# Mutating a nanobody against an archaeal Ssb-like OB fold protein

The target is the single-stranded DNA binding protein Ssb-like OB fold domain-containing protein from Candidatus Bathyarchaeota archaeon.

Target sequence: MPTPQPLEQERYQKKQQIDNLRFGMKGIDVKAKIVEVPPIKPGITRWGTECYVSNAMIADETGSIRLSLWNKQIDKVRVGDEVELTNCSVSRFAGQPQLRLRRKSTMSVINHLQREAS

Starting nanobody, numbered sequentially rather than by an antibody scheme: QVQLQESGGGLVQAGGSLTLSCAVSGLTSSSVRIGWFRQAPGKEREFVAAIIWNIGLTYYTDSVKGRFTISRDNAKNTVFLQMNSLKPEDTAVYYCAADVRLRSGAPSSEGLYDYWGQGTQVTVSS

Co-folded model of the target and the binder:
């Protein structure tokens, strides 16, 4: 019998359901809706550069998880958007699992539930 | 102070329909989850359905999919549970619950919900 490796190479997208995410997982893909984008929290990096974070909440049909959004990522999404995330990792924040975008991760808005003109 | 009040319970014949309402007061944000749970005599309380208020995302336990519909009416601050094709095993006290912190987790986890209503009895006769 063949020894198949990750199914990501097939035409079907490999998706992890949020209920399956565990602390320490990496290289995961998630499709979910943006539930909340809290007010940004400003900060300064070690190099004196301004940074901004929002710990958004995202949800799918199985559950919800926080997603750390940084800087320009925050502006790419609005509440109600459906997003597709690739190459994410699950870390711990305040004792809870949290989804993080890594340097090679992508985030794409694939459907807008709520459209707001600016 | 968040408060939840269920209504709409009663006696209904098998195959019939009933709509439960959960009036919600005291919310300071629309980023909340409202859930319905039920408890039959001698059984553990179980998850039925949930909705995330601001985006309308819904969840259902398998035994009610296709028969029950959860919805909300922003103008009335009310969540509804439309129950169709009722069966005797749907007989229970139905509770409305609110997760106002919108914590990570599955909607079926009772521990996510900070506030609970008093319950309303639904009895389905054969």
């Amino acid at each position: 019998m063949p020894t198949p490796q990750p199914l990501e190479q097939e035409r079907y997208q490999k998706k992890q359901q949020i209920d399956n995410l565990r602390f320490g997982m990496k290289g995961i893909d998630v499709k979910a809706k943006i539930v909340e984008v809290p007010p940004i929290k400003p900060g300064i990096t070690r190099w004196g550069t301004e940074c901004y974070v929002s710990n958004a909440m995202i949800a799918d049909e199985t559950g919800s998880i926080r997603l750390s959004l940084w800087n320009k990522q925050i502006d790419k999404v609005r509440v109600g958007d459906e997003v597709e995330l690739t190459n994410c990792s699950v870390s711990r924040f305040a004792g809870q699992p949290q989804l993080r975008l890594r340097r090679k991760s992508t985030m794409s808005v694939i459907n807008h539930l709520q459209r707001e003109a600016s | 102070q968040v408060q939840l009040q269920e209504s709409g319970g009663g006696l209904v014949q098998a195959g019939g329909s009933l709509t439960l309402s959960c009036a919600v007061s005291g919310l300071t944000s629309s980023s909340v989850r409202i859930g319905w749970f039920r408890q039959a005599p001698g059984k553990e309380r179980e998850f039925v359905a949930a909705i995330i208020w601001n985006i309308g995302l819904t969840y259902y336990t398998d035994s009610v999919k296709g028969r029950f519909t959860i919805s909300r009416d922003n103008a009335k601050n009310t969540v509804f549970l439309q129950m169709n094709s009722l069966k005797p095993e749907d007989t229970a006290v139905y509770y409305c619950a609110a997760d106002v912190r919108l914590r990570s987790g599955a909607p079926s986890s009772e521990g996510l919900y900070d506030y609970w209503g008093q319950g309303t009895q639904v009895t389905v006769s054969s």

All structures and outcomes here are computed predictions, and none has been checked by experiment.

## 1. Glutamate in place of Tyr59

In the binder's CDR2, Tyr59 lies against target Asp60, Glu61 and Thr62 and hydrogen-bonds to the Asp60 backbone. With glutamate there, the target is predicted to be engaged far worse than by the starting design, which remains the incumbent. No reliable bound arrangement emerges. Losing tyrosine's packing and hydrogen bond probably hurts, as may adding a negative charge beside two acidic residues.

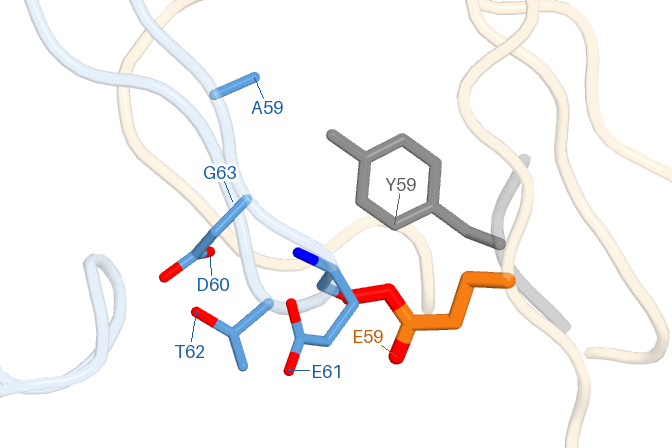
Glutamate (orange) in place of Tyr59 (gray), with target residues Ala59 through Gly63 in blue. These views use one predicted model apiece and draw its polar contacts as dashes; some don't hold up in repeat predictions, and the text doesn't count them.

## 2. Methionine in place of Asn54, tyrosine in place of Ser104

Both original residues hydrogen-bond to the target backbone, Asn54 at Val35 and Ser104 at Arg66. The pair of mutations is predicted to be strongly unfavorable for binding and is dropped. The complex cannot be modelled with confidence, and this variant alone cannot say which mutation is responsible.

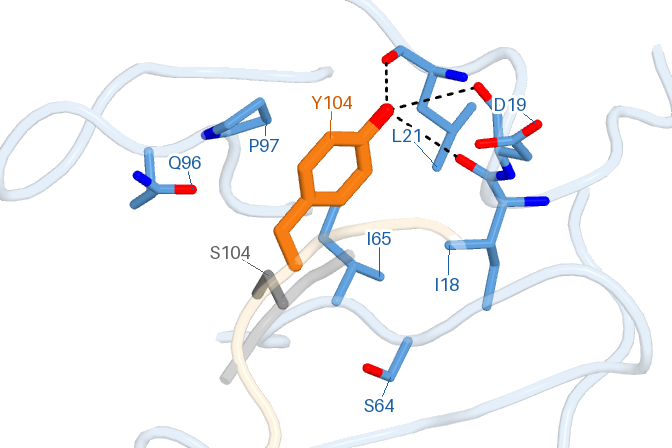
Tyrosine in place of Ser104, with target Ile18, Asp19, Leu21, Ile65 and Pro97.

## 3. Tyrosine in place of Ser104

This time only CDR3's Ser104, bonded to the target's Arg66 backbone, changes. What tyrosine produces is tighter predicted binding, and the variant becomes the incumbent.

Its ring settles against target Ile18, Ile65 and Pro97. It hydrogen-bonds to target Arg22 and the backbones of Ile18, Asp19 and Leu21, while its own backbone bonds to target Gln96. Nearby, binder Leu102 takes over from Gly105 in bonding to target Ser64, and binder Ser31 gains a bond to target Val35. The ring likely covers a hydrophobic patch that serine cannot reach. This also implicates Met54 in the previous loss, perhaps because its side chain cannot replace asparagine's hydrogen bond.

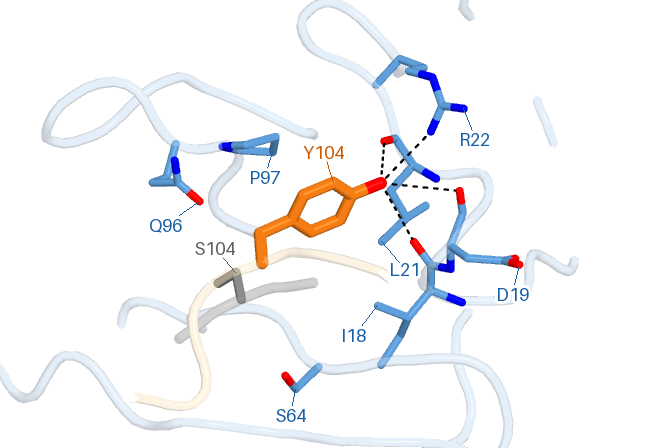
Tyrosine in place of Ser104, with target Ile18, Asp19, Leu21, Arg22, Gln96 and Pro97.

## 4. Asparagine in place of Ala106

Ala106 in CDR3 only grazes target Thr62. The computed result for asparagine is tighter binding, so it is carried forward with Tyr104. Asn106 hydrogen-bonds to target Asp19, suggesting that an amide can use polar partners unavailable to a methyl group.

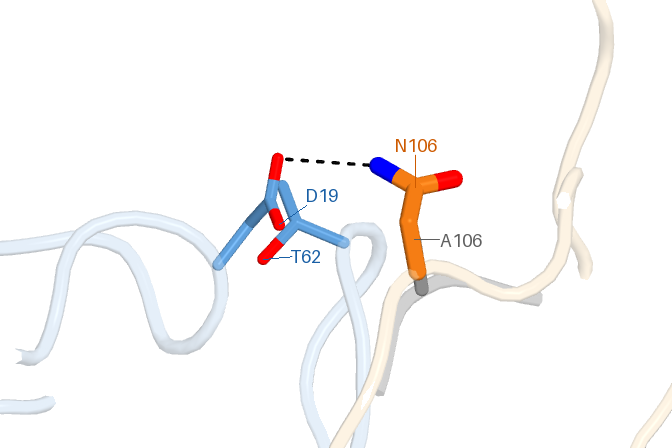
Asparagine in place of Ala106, with target Asp19 and Thr62.

## 5. Threonine in place of both Ser31 and Arg33

In CDR1, Ser31 hydrogen-bonds to the target's Val35 backbone and Arg33 to target Ser64. The predicted effect of the two threonines is greatly reduced engagement, and the incumbent stays. Thr31 rests against target Glu36, Thr33 makes no lasting contact, and CDR3's contacts shift. Threonine is probably too short to stand in for arginine, though either mutation could contribute.

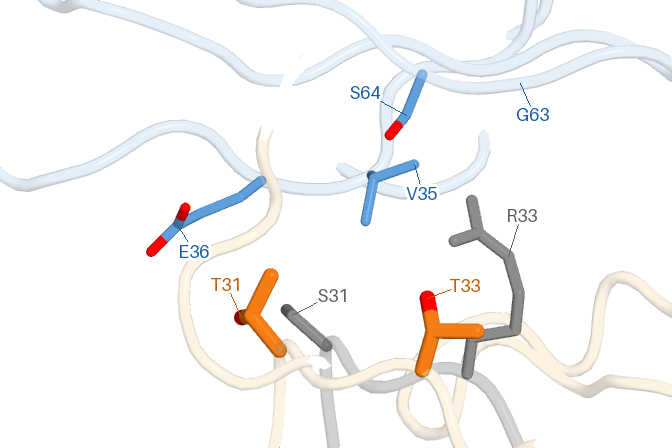
Threonines in place of Ser31 and Arg33, with target Val35, Glu36, Gly63 and Ser64.

## 6. Arginine in place of Ser31, leucine in place of Ile55

Ser31 bonds to the target's Val35 backbone, while CDR2's Ile55 sits against target Lys33 and Val35. With these mutations, the nanobody is expected to rank far below the incumbent as a binder, and neither is kept. The model finds no dependable placement. Arginine's bulk or leucine's different branching could spoil the fit around that target strand.

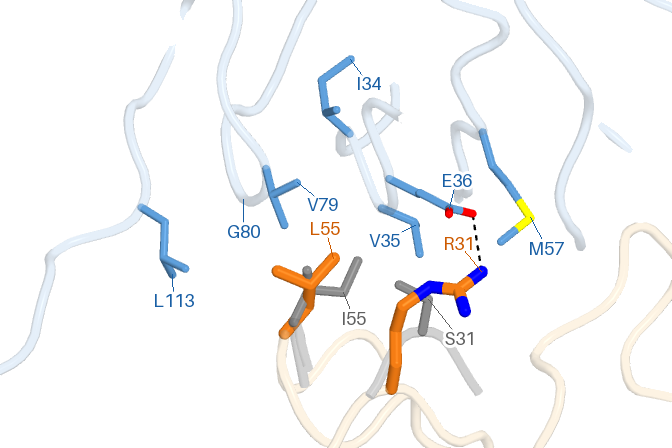
Arginine in place of Ser31 and leucine in place of Ile55, with target Ile34, Val35, Glu36 and Val79.

## 7. Glycine in place of Pro107

Pro107 in CDR3 leans on target Thr62 and Gly63. With glycine in place, modelled engagement is worse than the incumbent's, so proline stays. Gly107 has no persistent contact, and binder Tyr104 loses its packing against target Ile18. New backbone bonds elsewhere in CDR3 do not compensate, possibly because proline's rigidity helps shape the loop.

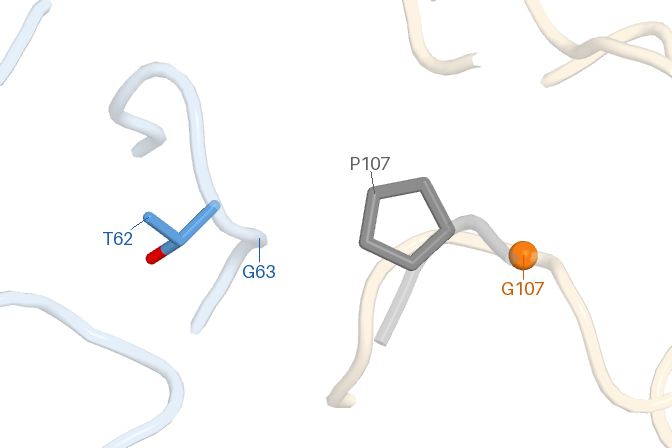
Glycine in place of Pro107, with target Thr62 and Gly63.

## 8. Alanine in place of Leu57, asparagine in place of Tyr59

Leu57 covers target Ala59 and Asp60, and binder Tyr59 extends that coverage through target Thr62. The combination is predicted to be very unfavorable for binding and is set aside. No trustworthy complex results. Shrinking both side chains plausibly removes much of CDR2's packing surface.

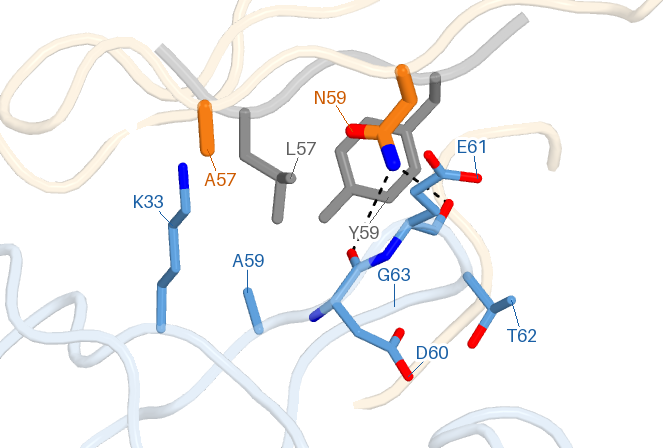
Alanine in place of Leu57 and asparagine in place of Tyr59, with target Lys33 and Ala59 through Gly63.

## 9. Lysine in place of Arg33, arginine in place of Gly105

Arg33 bonds to target Ser64, and Gly105 brushes target Thr62, Gly63 and Ser64. What these mutations produce is much weaker predicted binding, leaving the incumbent unchanged. The placement is too uncertain to read contacts from. Arginine may not fit where glycine approaches the target strand, and lysine may miss Arg33's hydrogen bond.

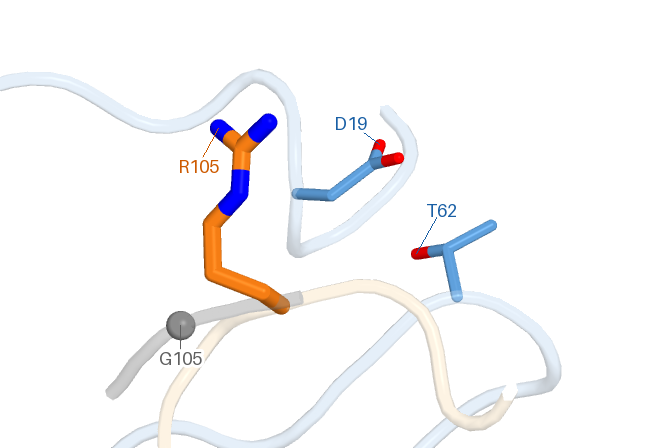
Arginine in place of Gly105, with target Asp19 and Thr62.

## 10. Phenylalanine in place of Leu57, histidine in place of Tyr104

Leu57 touches target Ala59 and Asp60, while Tyr104 covers target Ile18, Ile65 and Pro97 amid its hydrogen bonds. The computation gives weaker binding, and both mutations are discarded.

Phe57 keeps leucine's partners, though binder Tyr59 slips off target Thr62. His104 holds target Ile65 and Pro97 but loses the Ile18 packing and the bonds to Asp19, Leu21 and Arg22. A smaller, more polar ring may suit this patch less well, but its effect is not isolated.

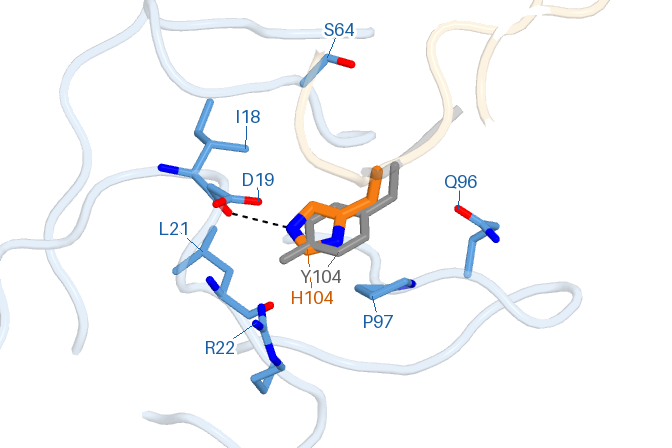
Histidine in place of Tyr104, with target Ile18, Asp19, Leu21, Arg22, Gln96 and Pro97.

## 11. Glycine in place of Ser31, phenylalanine in place of Ile52

Both original residues meet target Val35, Ser31 by a hydrogen bond and Ile52 by packing. The modelled effect on engagement is a reduction, so the incumbent stands. Phe52 reaches target Ala59 as well as Val35, but Gly31 loses steady contact, and binder Arg33 and Leu102 lose their bonds to target Ser64. The extra packing apparently does not repay those losses.

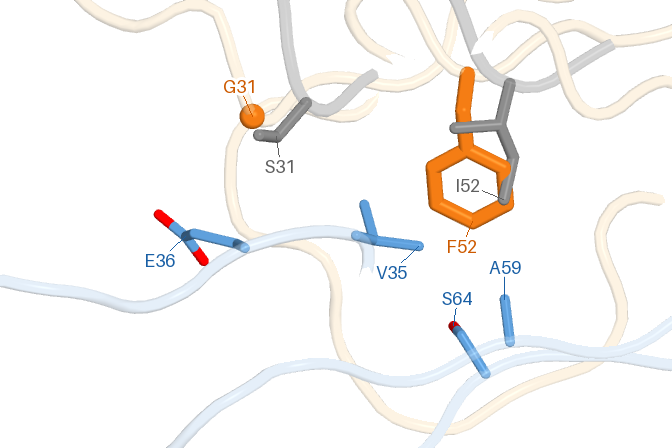
Glycine in place of Ser31 and phenylalanine in place of Ile52, with target Val35, Glu36, Ala59 and Ser64.

## 12. Phenylalanine in place of Ile55

Ile55 fits against target Lys33 and Val35. With phenylalanine, the nanobody is predicted to fall far below the incumbent as a binder, so isoleucine is retained. No convincing bound structure is found. Since both side chains are hydrophobic, size and shape probably matter here.

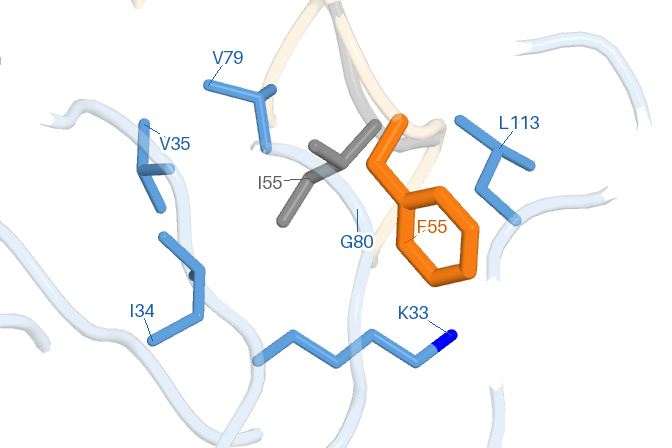
Phenylalanine in place of Ile55, laid onto the earlier design's pose, with target Lys33, Ile34, Val35 and Val79.

## 13. Glutamate in place of Thr58, leucine in place of Tyr104

Thr58 makes only glancing contact with target Glu61, whereas Tyr104 spans the target's Ile18, Ile65 and Pro97 patch. With both mutations in place, predicted engagement is far worse than the incumbent's, and neither goes forward.

Leu104 still touches target Ile65 and Pro97 but makes none of tyrosine's other contacts, and Glu58 finds no stable partner. The cause could be the missing aromatic ring, repulsion between binder Glu58 and target Glu61, or both.

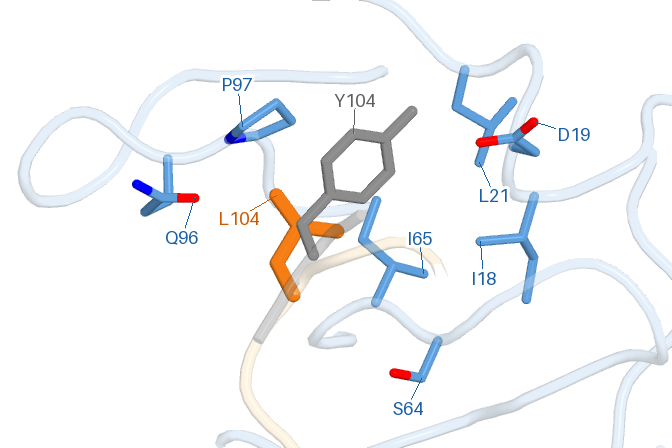
Leucine in place of Tyr104, with target Ile18, Leu21, Ile65 and Pro97.

## 14. Phenylalanine in place of Ile55, histidine in place of Tyr59

Ile55 contacts target Lys33 and Val35, and Tyr59 lines target Asp60 through Thr62. This pairing is computed to be highly unfavorable for binding and is rejected. The model settles on no clear arrangement. Phe55 did similar damage alone, so little can be concluded about His59.

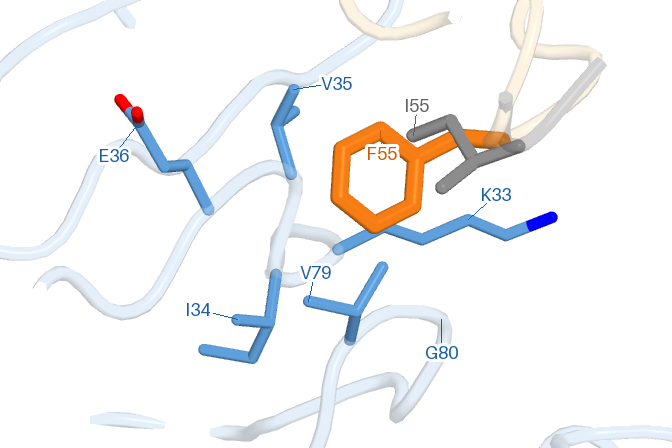
Phenylalanine in place of Ile55, laid onto the earlier design's pose, with target Lys33 through Glu36, Val79 and Gly80.

## 15. Histidine in place of Pro107

Pro107 rests on target Thr62 and Gly63. What histidine produces is weaker predicted binding, and proline is kept.

His107 actually adds contacts, touching target Glu61 through Gly63 and hydrogen-bonding to the backbones of Asp60, Thr62 and Gly63. However, binder Tyr59 loses target Thr62, and binder Tyr104 loses its bond to target Ile18. As with glycine, removing proline may disturb the loop and its neighbors.

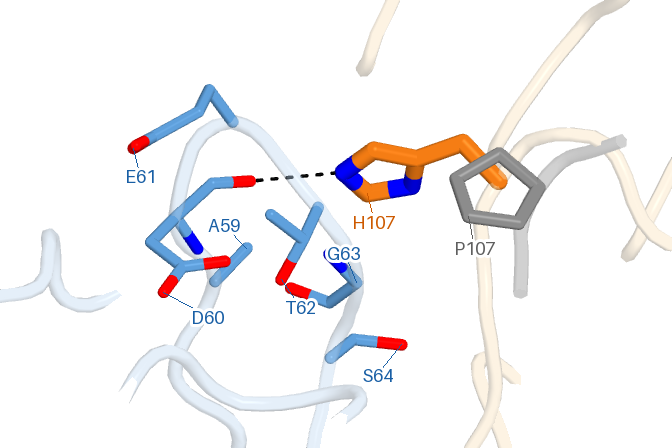
Histidine in place of Pro107, with target Ala59 through Ser64.

## 16. Aspartate in place of Ser30, glutamate in place of Asp99

Neither Ser30 in CDR1 nor Asp99 in CDR3 touches the target consistently. The computed result is tighter binding, making this variant the incumbent. The new residues have no steady contacts either. Binder Leu102 regains target Val35, while binder Ser31, Leu102 and Tyr104 lose hydrogen bonds to target Val35, Ser64 and Ile18, respectively. The contacts do not explain the gain.

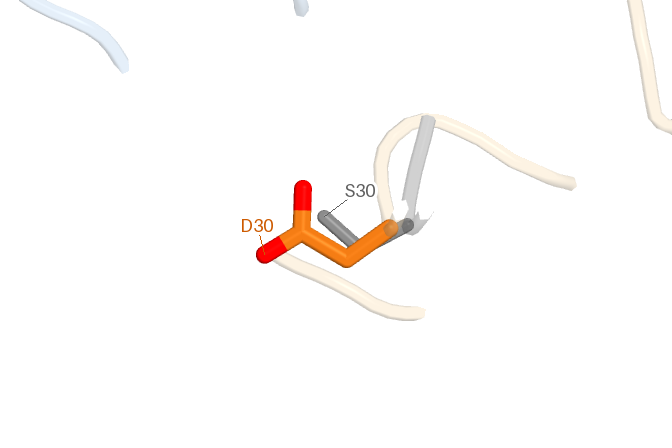
Aspartate in place of Ser30, with no target residue close enough to draw.

## 17. Methionine in place of Leu102, phenylalanine in place of Tyr104

Leu102 lies on target Val35 and Met57. Tyr104 now covers target Ile65 and Pro97 and bonds to target Arg22 and the Leu21 backbone. The predicted effect of the mutations is improved engagement, and both join the incumbent.

Met102 and Phe104 keep the same packing partners, while tyrosine's hydrogen bonds disappear. This suggests that the ring matters more than the hydroxyl. Flexible methionine may also fit better, but neither mutation can be credited alone.

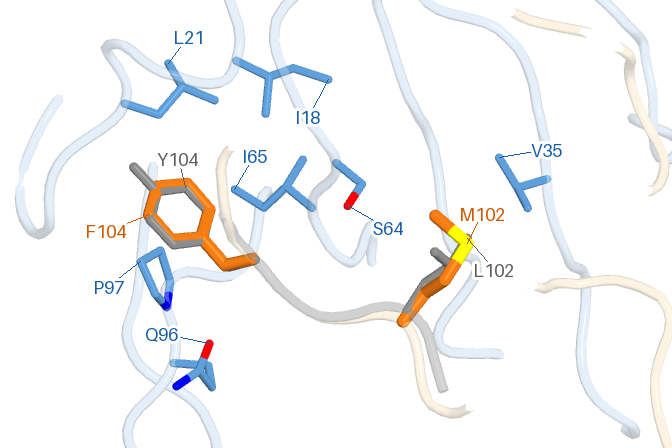
Methionine in place of Leu102 and phenylalanine in place of Tyr104, with target Ile18, Leu21, Val35, Ile65 and Pro97.

## 18. Tyrosine in place of both Arg33 and Phe104

Arg33 now only skims target Gly63 and Ser64, and Phe104 sits on target Ile65 and Pro97. With the two tyrosines, the nanobody is expected to rank far below the incumbent as a binder, and neither is adopted.

Tyr33 hydrogen-bonds to target Ser64, while Tyr104 leaves target Pro97 to lie against Met57, Ser64, Ile65 and Arg66. Because Tyr104 was favorable earlier, Tyr33 is the likelier culprit, perhaps by displacing CDR3, though it is not tested alone.

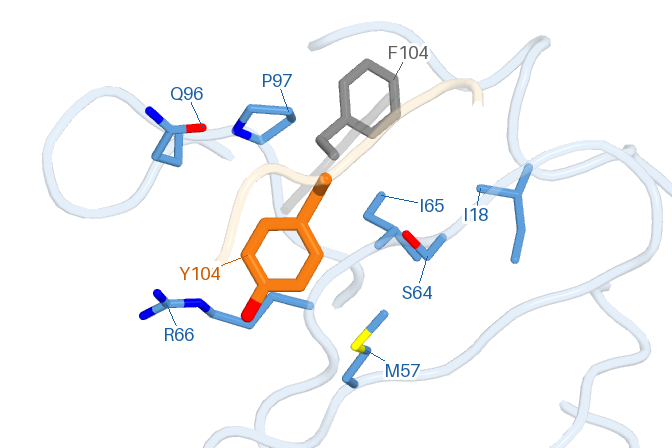
Tyrosine in place of Phe104, with target Met57, Ser64, Ile65, Arg66 and Pro97.

## The resulting design and what the predictions favor

The best design is variant 17, with a confidently modelled interface and far better predicted binding than the start. It carries Asp30, Glu99, Met102, Phe104 and Asn106.

Final sequence: QVQLQESGGGLVQAGGSLTLSCAVSGLTSDSVRIGWFRQAPGKEREFVAAIIWNIGLTYYTDSVKGRFTISRDNAKNTVFLQMNSLKPEDTAVYYCAAEVRMRFGNPSSEGLYDYWGQGTQVTVSS

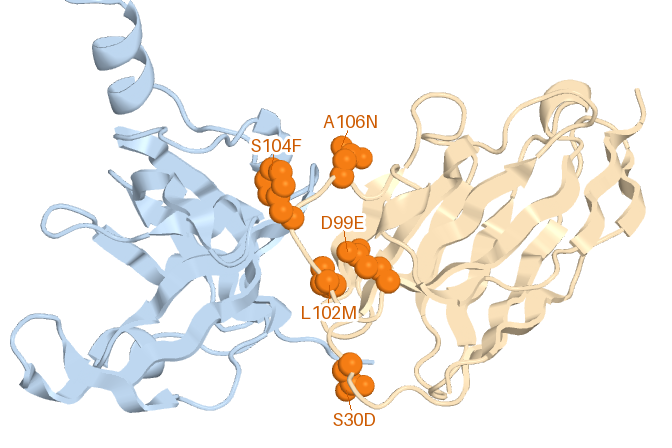
The whole final complex, with the target pale blue, the binder pale orange and side chains that differ from the start as orange spheres.

In CDR3, the predictions favor phenylalanine or tyrosine at position 104, over target Ile65 and Pro97, and methionine or leucine at 102, against target Val35 and Met57. They favor a hydrogen-bonding amide at 106, where asparagine ends up bonded to the target's Thr62 backbone. Proline is preferred at 107, and binder Arg103 and Gly105 hold target Ser64 through their backbones.

In CDR2, they favor the original chemistry. Aliphatic Ile52, Ile55 and Leu57 together cover target Lys33, Val35, Ala59 and Asp60. Binder Asn54 bonds to the target's Val35 backbone, and binder Tyr59 bonds to the target's Asp60 backbone while lying along Glu61 and Thr62. Outside the direct contacts, binder Asp30 and Glu99 are favored as a pair, for reasons that remain unclear.

The predictions argue against glutamate at binder position 59, phenylalanine at 55, methionine at 54, and glycine or histidine at 107. Every variant replacing binder Ser31 or Arg33 also fares worse, although always with a second mutation present. Overall, they favor aromatic coverage of the target's hydrophobic patch with the surrounding fit preserved, and extra contacts alone do not ensure better predicted binding.